# Lab Notebook: A Minibinder Against a DUF2383 Domain Protein from Oxalobacteraceae

An arginine stands out at this site. It sits on a target helix among leucines, a proline and a cluster of acidic residues, so a binder must satisfy a positive charge and a greasy surface at once. The target is a DUF2383 domain-containing protein from Oxalobacteraceae, and the binder is a 93-residue helical minibinder. All structures here are models, and each stated effect on binding comes from a computed interface score, not from a measurement.

Target sequence: MTTPDDAAQRAQLNALARGLRDLHKQLLHIETQYFGAVGSPLELLQLVTNHPHFAWLQKLSGLMAQIDERLDEPETIAAADALVFRRAVEALIGPSEQGDMEFRAKYNALLHDAPEVVMAHGAVRQLLAAIGTAPAA

Starting binder sequence: GKEELEERIRERFRRFREALRRRDSSSVAVEVMAFIIEEASKLDGDRELRVLLFEEALEVLSKRTLRRLLARLYPEIGEDVFDIFRDVLRRHR

The arginine is target R21. Nearby lie the target's L42, L44 and L45, with P41 beside them, and the acidic D68, E69 and D72. In the starting design, binder helix 4 does most of the work: R72 hydrogen-bonds to T49, L73 packs against L44 and L45, P75 rests on H24, K25 and L28, and R67 pairs with D72. Helix 2 adds I37 against P41, and helix 5 adds F82 against R21. This design is the first template. An edit set that scores above the template is carried forward; any other is dropped.

## 1. E76M

This mutant changes one residue on binder helix 4, glutamate 76 to methionine. It scores above the template and becomes the new one. E76 lies against the target's L44, and M76 covers both L44 and L45. Nearby, binder I37 picks up L45, A71 reaches M64, and R72 packs on V48. The likely reason is polarity: an uncharged, greasy side chain suits a pair of leucines better than a carboxylate does.

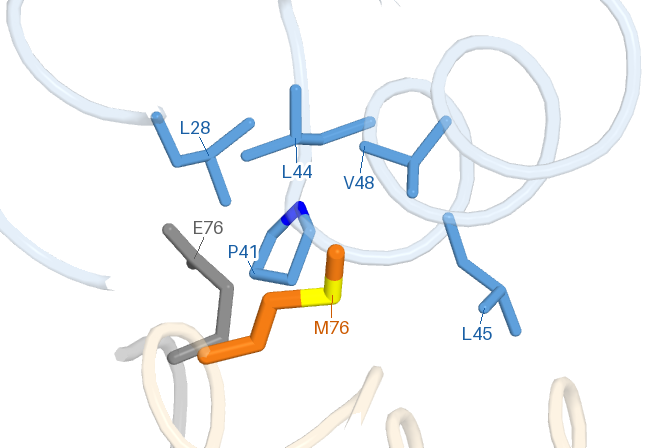
Close-up of E76M, with the old side chain in gray, the new one in orange and target residues L28, P41, L44, L45 and V48 in blue. These views use one predicted model apiece and draw its polar contacts as dashes; the text counts only contacts that most of the models share.

## 2. R15E

Here the edit reverses a charge on binder helix 1, arginine 15 to glutamate. The mutant scores level with the template, which stays in place. Neither R15 nor E15 keeps a steady contact with the target, so the flat result is probably a matter of location: the charge changes where there is little for it to act on.

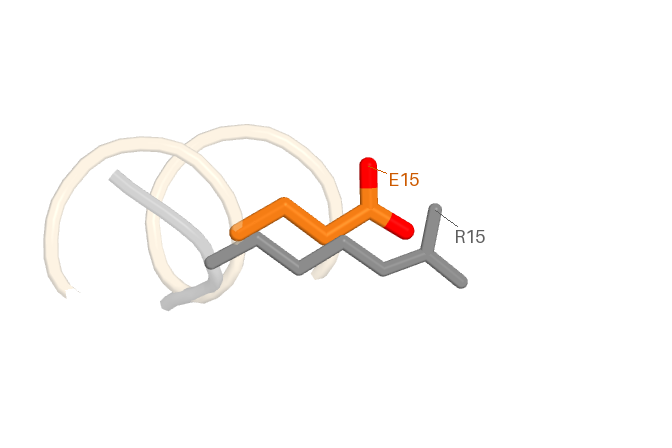
Close-up of R15E, where no target residue is close enough to be drawn.

## 3. L73E + E79K + F82V + R93F

Four edits go in together: L73E on helix 4, E79K and F82V on helix 5, and R93F in the loop at the binder's end. The mutant scores far below the template and is dropped. In the template, L73 packs on L45, F82 packs on R21, and R93 uses its side chain to hydrogen-bond to the backbone of D72 while also packing on that residue. E79 has no steady contact.

The model does not place the four new side chains reliably, so their contacts cannot be read. A carboxylate facing leucine L45 is a plausible source of harm, but the edits are not separated and the blame cannot be assigned.

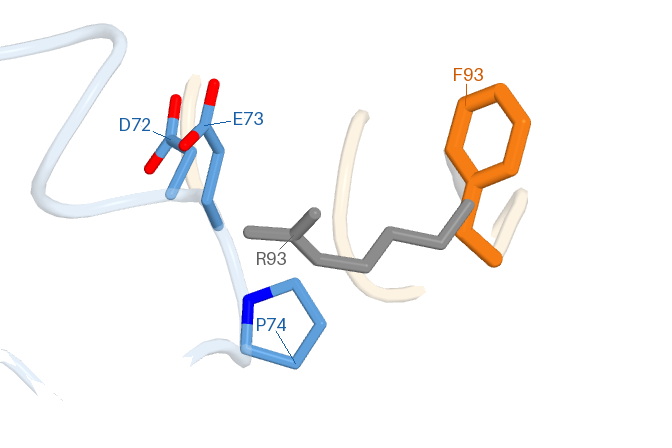
Close-up of R93F, with target residues D72, E73 and P74.

## 4. R72A

This single edit cuts arginine 72, on binder helix 4, back to alanine. It is predicted to be harmful, and the template stands. R72 packs on V48 and hydrogen-bonds to T49. A72 only grazes H24, V48 and S61, and the neighboring binder R67 loses its packing on D68. Size and polarity offer a simple inference: alanine is too short to fill the space and has no polar side-chain group to bond with T49.

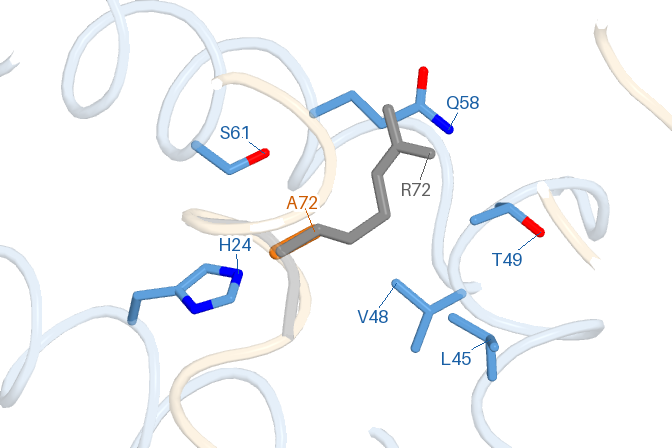
Close-up of R72A, with target residues H24, L45, V48, T49, Q58 and S61.

## 5. V30Q + A34G + L73I + Y74S

Two edits fall on helix 2, V30Q and A34G, and two on helix 4, L73I and Y74S. Together they outperform the template in silico, and all four are carried forward.

V30 has no steady contact, while Q30 packs on L45. A34 packs on L42, and G34 merely brushes L42 and L45. I73 keeps the L45 contact that L73 had. Y74 packs on R21, whereas S74 makes only slight contact with R21, H24 and M64. Elsewhere, A71 gains A65, I37 loses L45, and the unedited E79 forms a salt bridge with R21. That pairing of opposite charges may contribute to the gain, but no variant isolates any of the four edits.

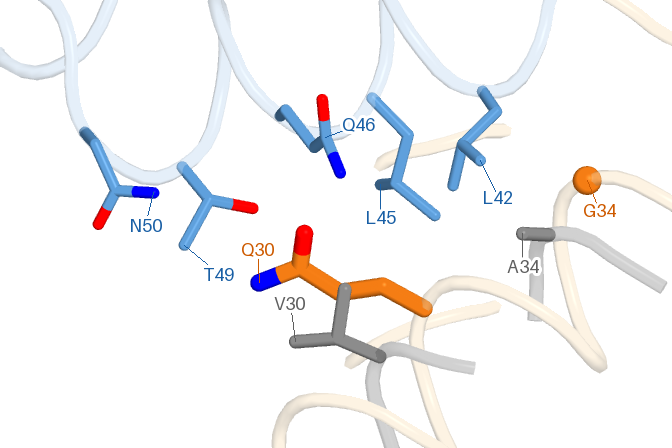
Close-up of V30Q and A34G, with target residues L42, L45, Q46, T49 and N50.

## 6. P75F

The edit replaces proline 75 on binder helix 4 with phenylalanine. The mutant comes out behind in the prediction, and the template is unchanged. P75 rests on H24, K25 and L28. F75 keeps K25 and L28, adds L44, and gives up H24.

The surroundings shift as well. S74 now packs on R21 and M76 on P41, but R67 loses A65 and D68, and A71 loses A65. Perhaps the bulkier ring gains its own contact at the expense of its neighbors'.

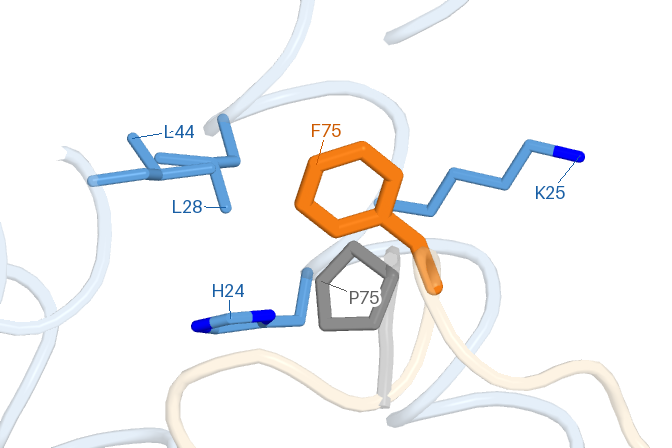
Close-up of P75F, with target residues H24, K25, L28 and L44.

## 7. M33L + R72V + F82W + R86E

This mutant combines M33L on helix 2, R72V on helix 4, and F82W and R86E on helix 5. It scores below the template and is set aside.

L33 packs on L45 just as M33 did, and W82 stays on R21 as F82 did. The larger changes are at the two arginines. R72 packs on L45 and Q58 and hydrogen-bonds to T49 and Q58; V72 keeps none of that and packs on V48. R86 lies near the like-charged R21 but forms a salt bridge with D68, while E86 puts a second negative charge near D68.

I37 gains L45, E38 gains L42, and R67 gains a salt bridge with D68, while R67 loses A65, A71 loses M64, and I73 loses L45. Loss of the polar bonds at position 72 is a reasonable suspect, though the edits are not tested apart here.

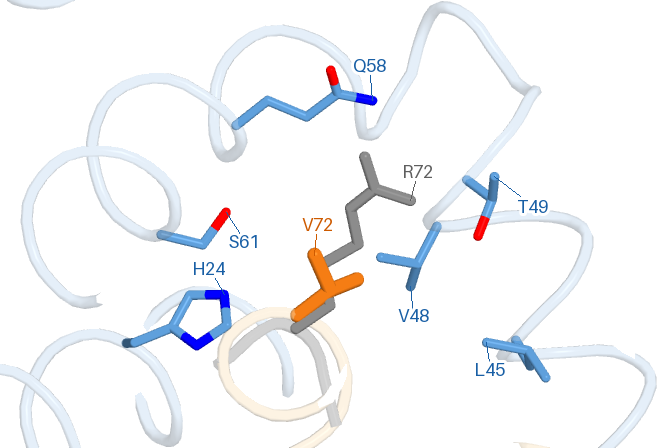
Close-up of R72V, with target residues H24, L45, V48, T49, Q58 and S61.

## 8. F82L + R86Q

Both edits sit on binder helix 5, F82L and R86Q. The pair is expected to reduce affinity, so the template holds. F82 packs on R21, but L82 scarcely meets it. R86 has its salt bridge with D68 and its like-charge proximity to R21; Q86 has only a faint contact with D68. A71 also loses A65. One possible cause is that leucine, smaller and without an aromatic ring, offers arginine R21 less to pack against. The change at 86 could share the blame.

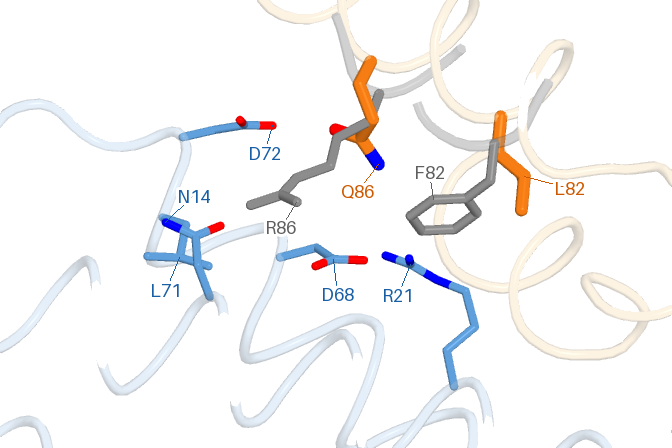
Close-up of R86Q and F82L, with target residues N14, R21, D68, L71 and D72.

## 9. G34Y + R72S + I73V + P75Q

The next mutant carries G34Y on helix 2 with R72S, I73V and P75Q on helix 4. It scores far below the template.

Y34 packs on L42, where G34 had only light contact with L42 and L45. S72 hydrogen-bonds to S61 but gives up the bonds to T49 and Q58 and the packing on L45 and Q58. V73 still packs on L45. Q75 keeps K25 and L28 but loses H24, and M76 gains P41. Serine's short side chain may be part of the problem, since it replaces several contacts with one. How much each edit costs remains unknown.

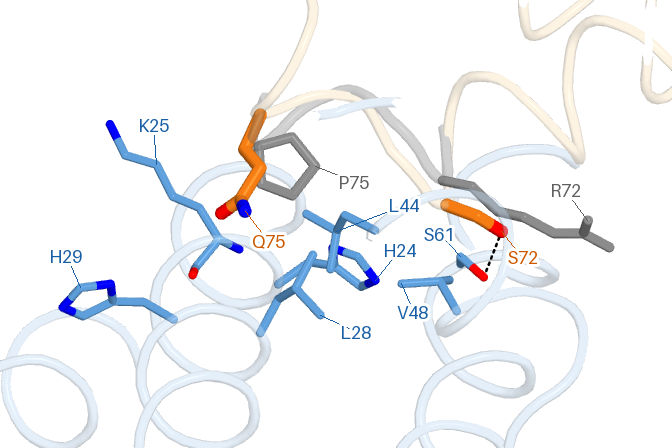
Close-up of R72S and P75Q, with target residues H24, K25, L28, H29, L44, V48 and S61.

## 10. L89R

A single edit on binder helix 5 turns leucine 89 into arginine. The mutant underperforms the template in silico. L89 hardly touches D72, while R89 forms salt bridges with D68 and D72 and packs on D72. R67 also gains a salt bridge with D68, L69 gains L45, and F82 gains D68.

On the other side, A71 loses M64, R72 loses its bond to Q58, and E79 loses its salt bridge with R21. The contacts do not clearly explain the drop. New salt bridges, even to well-matched charges, do not guarantee a better score.

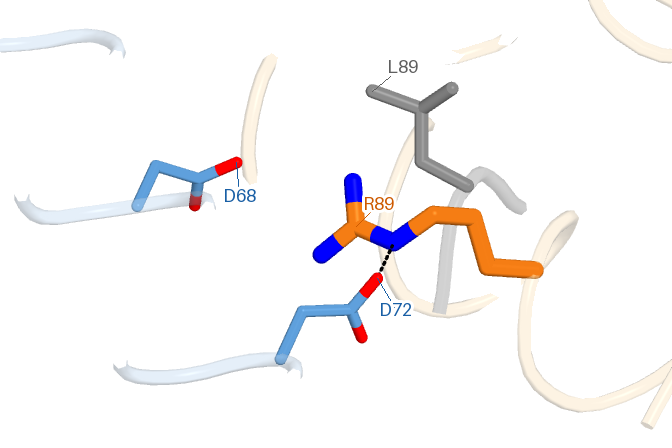
Close-up of L89R, with target residues D68 and D72.

## 11. Q30I + E31Y + G34M + E79R

Three edits are on helix 2, Q30I, E31Y and G34M, and one is on helix 5, E79R. This mutant comes out far behind in the prediction.

On helix 2 the new side chains do find greasy partners: I30 keeps L45, Y31 packs on L42, and M34 packs on P41 and L42. At 79 the glutamate's salt bridge with R21 is replaced by an arginine close to R18 and R21, packing on R18. I37 loses P41, A71 loses M64, and R72 loses its bond to Q58. Repulsion between like charges at 79 probably hurts, but the helix 2 edits cannot be cleared.

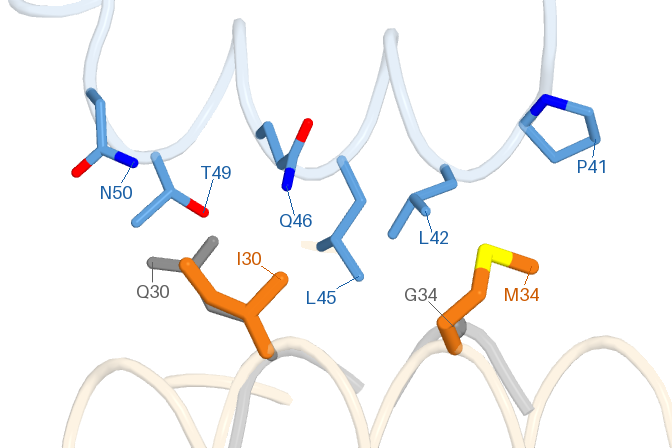
Close-up of Q30I and G34M, with target residues P41, L42, L45, Q46, T49 and N50.

## 12. R86M

Arginine 86 on binder helix 5 becomes methionine. The edit is predicted to be harmless, scoring about even with the template, which therefore stays. R86 has a salt bridge with D68 but also sits near the like-charged R21. M86 packs on D68 and carries no charge. I37 and M76 both gain L45, while I73 loses L45 and E79 loses its salt bridge with R21. A plausible reading is that losing the attraction to D68 is offset by removing the repulsion from R21.

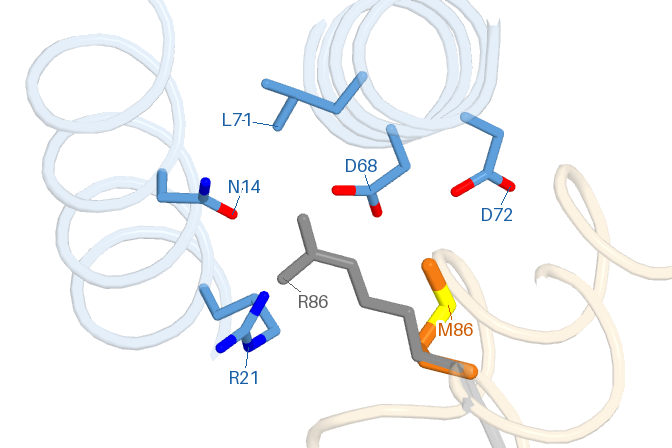
Close-up of R86M, with target residues N14, R21, D68, L71 and D72.

## 13. R72Y

This edit puts tyrosine in place of arginine 72 on binder helix 4. It scores below the template. R72 packs on L45 and Q58 and hydrogen-bonds to T49 and Q58. Y72 packs on T49, Q58 and S61, with no hydrogen bond to the target seen in the model. Bulk alone therefore seems insufficient here; the lost polar bonds are the likelier cost.

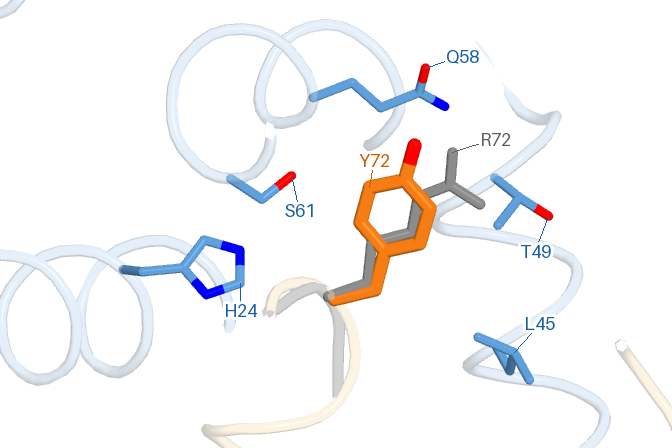
Close-up of R72Y, with target residues H24, L45, T49, Q58 and S61.

## 14. P75F + L89R

Two edits tried singly before are now combined, P75F on helix 4 and L89R on helix 5. The mutant scores far below the template. F75 again trades H24 for L44 while keeping K25 and L28, and R89 again forms salt bridges with D68 and D72. R67 gains a salt bridge with D68 and M76 gains P41, but A71 loses both M64 and A65. Each edit alone already scored below the template, and the pair shows no sign of one rescuing the other.

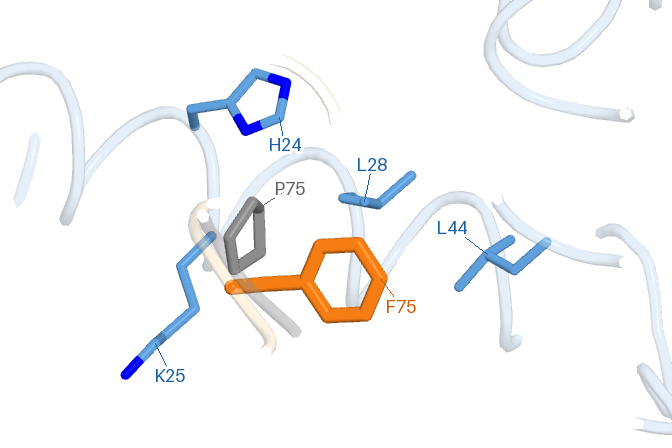
Close-up of P75F, with target residues H24, K25, L28 and L44.

## 15. R15E + R64E + R72A + P75F

This mutant joins R15E on helix 1 to R64E, R72A and P75F on helix 4. It is predicted to be strongly harmful. Positions 15 and 64 have no steady target contact before or after. A72 loses the packing on L45 and Q58 and the bonds to T49 and Q58, leaving only weak touches. F75 swaps H24 for L44. S74 gains R21, while I37 loses P41 and A71 loses A65. R72A and P75F each scored lower alone, so they are the likelier causes, although R64E has no test of its own.

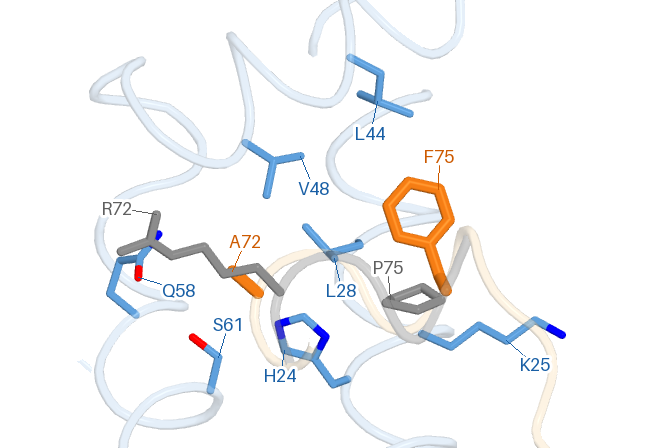
Close-up of R72A and P75F, with target residues H24, K25, L28, L44, V48, Q58 and S61.

## 16. E31D + R67Y

The edits are E31D on helix 2 and R67Y on helix 4. The mutant scores above the template, and both edits are kept.

Position 31 has no steady contact either way. R67 packs on A65, D68 and E69 and forms a salt bridge with D72. Y67 packs on D68, E69 and D72 and hydrogen-bonds to D72. Binder K63 now supplies a salt bridge to D72, Q30 gains T49, and I37 gains L45, while R72 loses its bond to Q58 and I73 loses L45. Tyrosine can pack and hydrogen-bond at once, which may suit this acidic patch, though E31D is not tested separately.

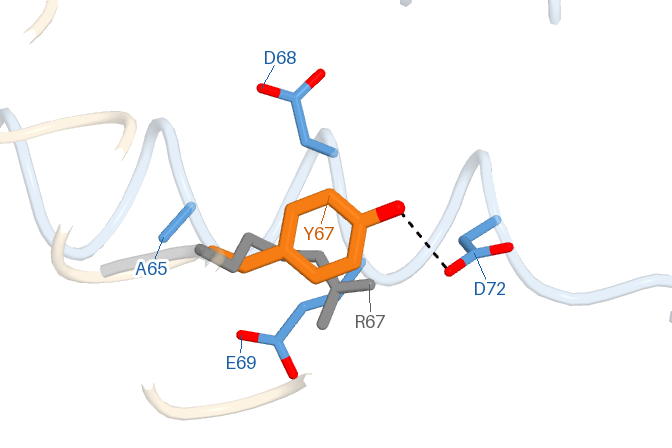
Close-up of R67Y, with target residues A65, D68, E69 and D72.

## The final design

The last mutant is the overall best, and it scores far above the starting design. It carries V30Q, E31D, A34G, R67Y, L73I, Y74S and E76M.

Final binder sequence: GKEELEERIRERFRRFREALRRRDSSSVAQDVMGFIIEEASKLDGDRELRVLLFEEALEVLSKRTLYRLLARISPMIGEDVFDIFRDVLRRHR

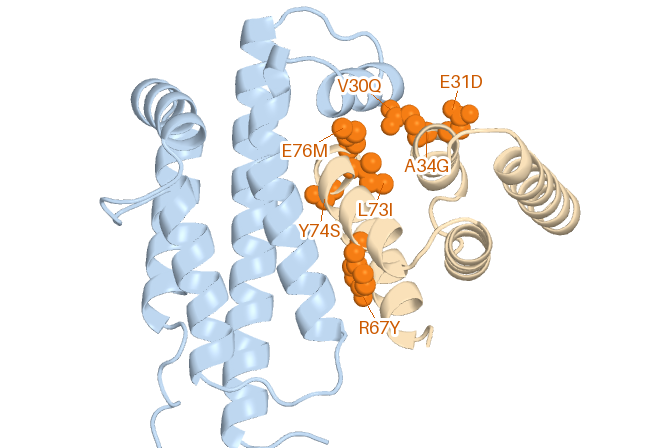
The whole final complex, with the target in pale blue, the binder in pale orange and the side chains that differ from the start as orange spheres.

## What this target wants from a binder

The predictions favor a binder whose helix 4 carries the interface. Position 76 wants a greasy, uncharged side chain against L44 and L45; methionine there is the clearest single gain. Position 72 wants arginine, which packs and also hydrogen-bonds to T49. Alanine and tyrosine each score lower alone, and valine and serine do so in company. Position 75 favors proline over phenylalanine, while glutamine was tried only within a losing group.

Toward D68, E69 and D72, tyrosine at 67 with lysine at 63 looks favorable, with the caveat that E31D arrived alongside. On helix 5, the predictions favor keeping phenylalanine at 82 against R21 and glutamate at 79, where a positive charge would face R21; the alternatives at both were tested only in groups. Position 86 tolerates methionine. Position 89 is better left as leucine, despite the acidic residues nearby.

Helix 2 is less settled. Glutamine at 30 and glycine at 34 came in with a winning group, while larger residues at 34 appeared only in losing ones. What to avoid is clearer: trimming or replacing R72, enlarging P75, and assuming that an added contact or salt bridge must raise predicted affinity.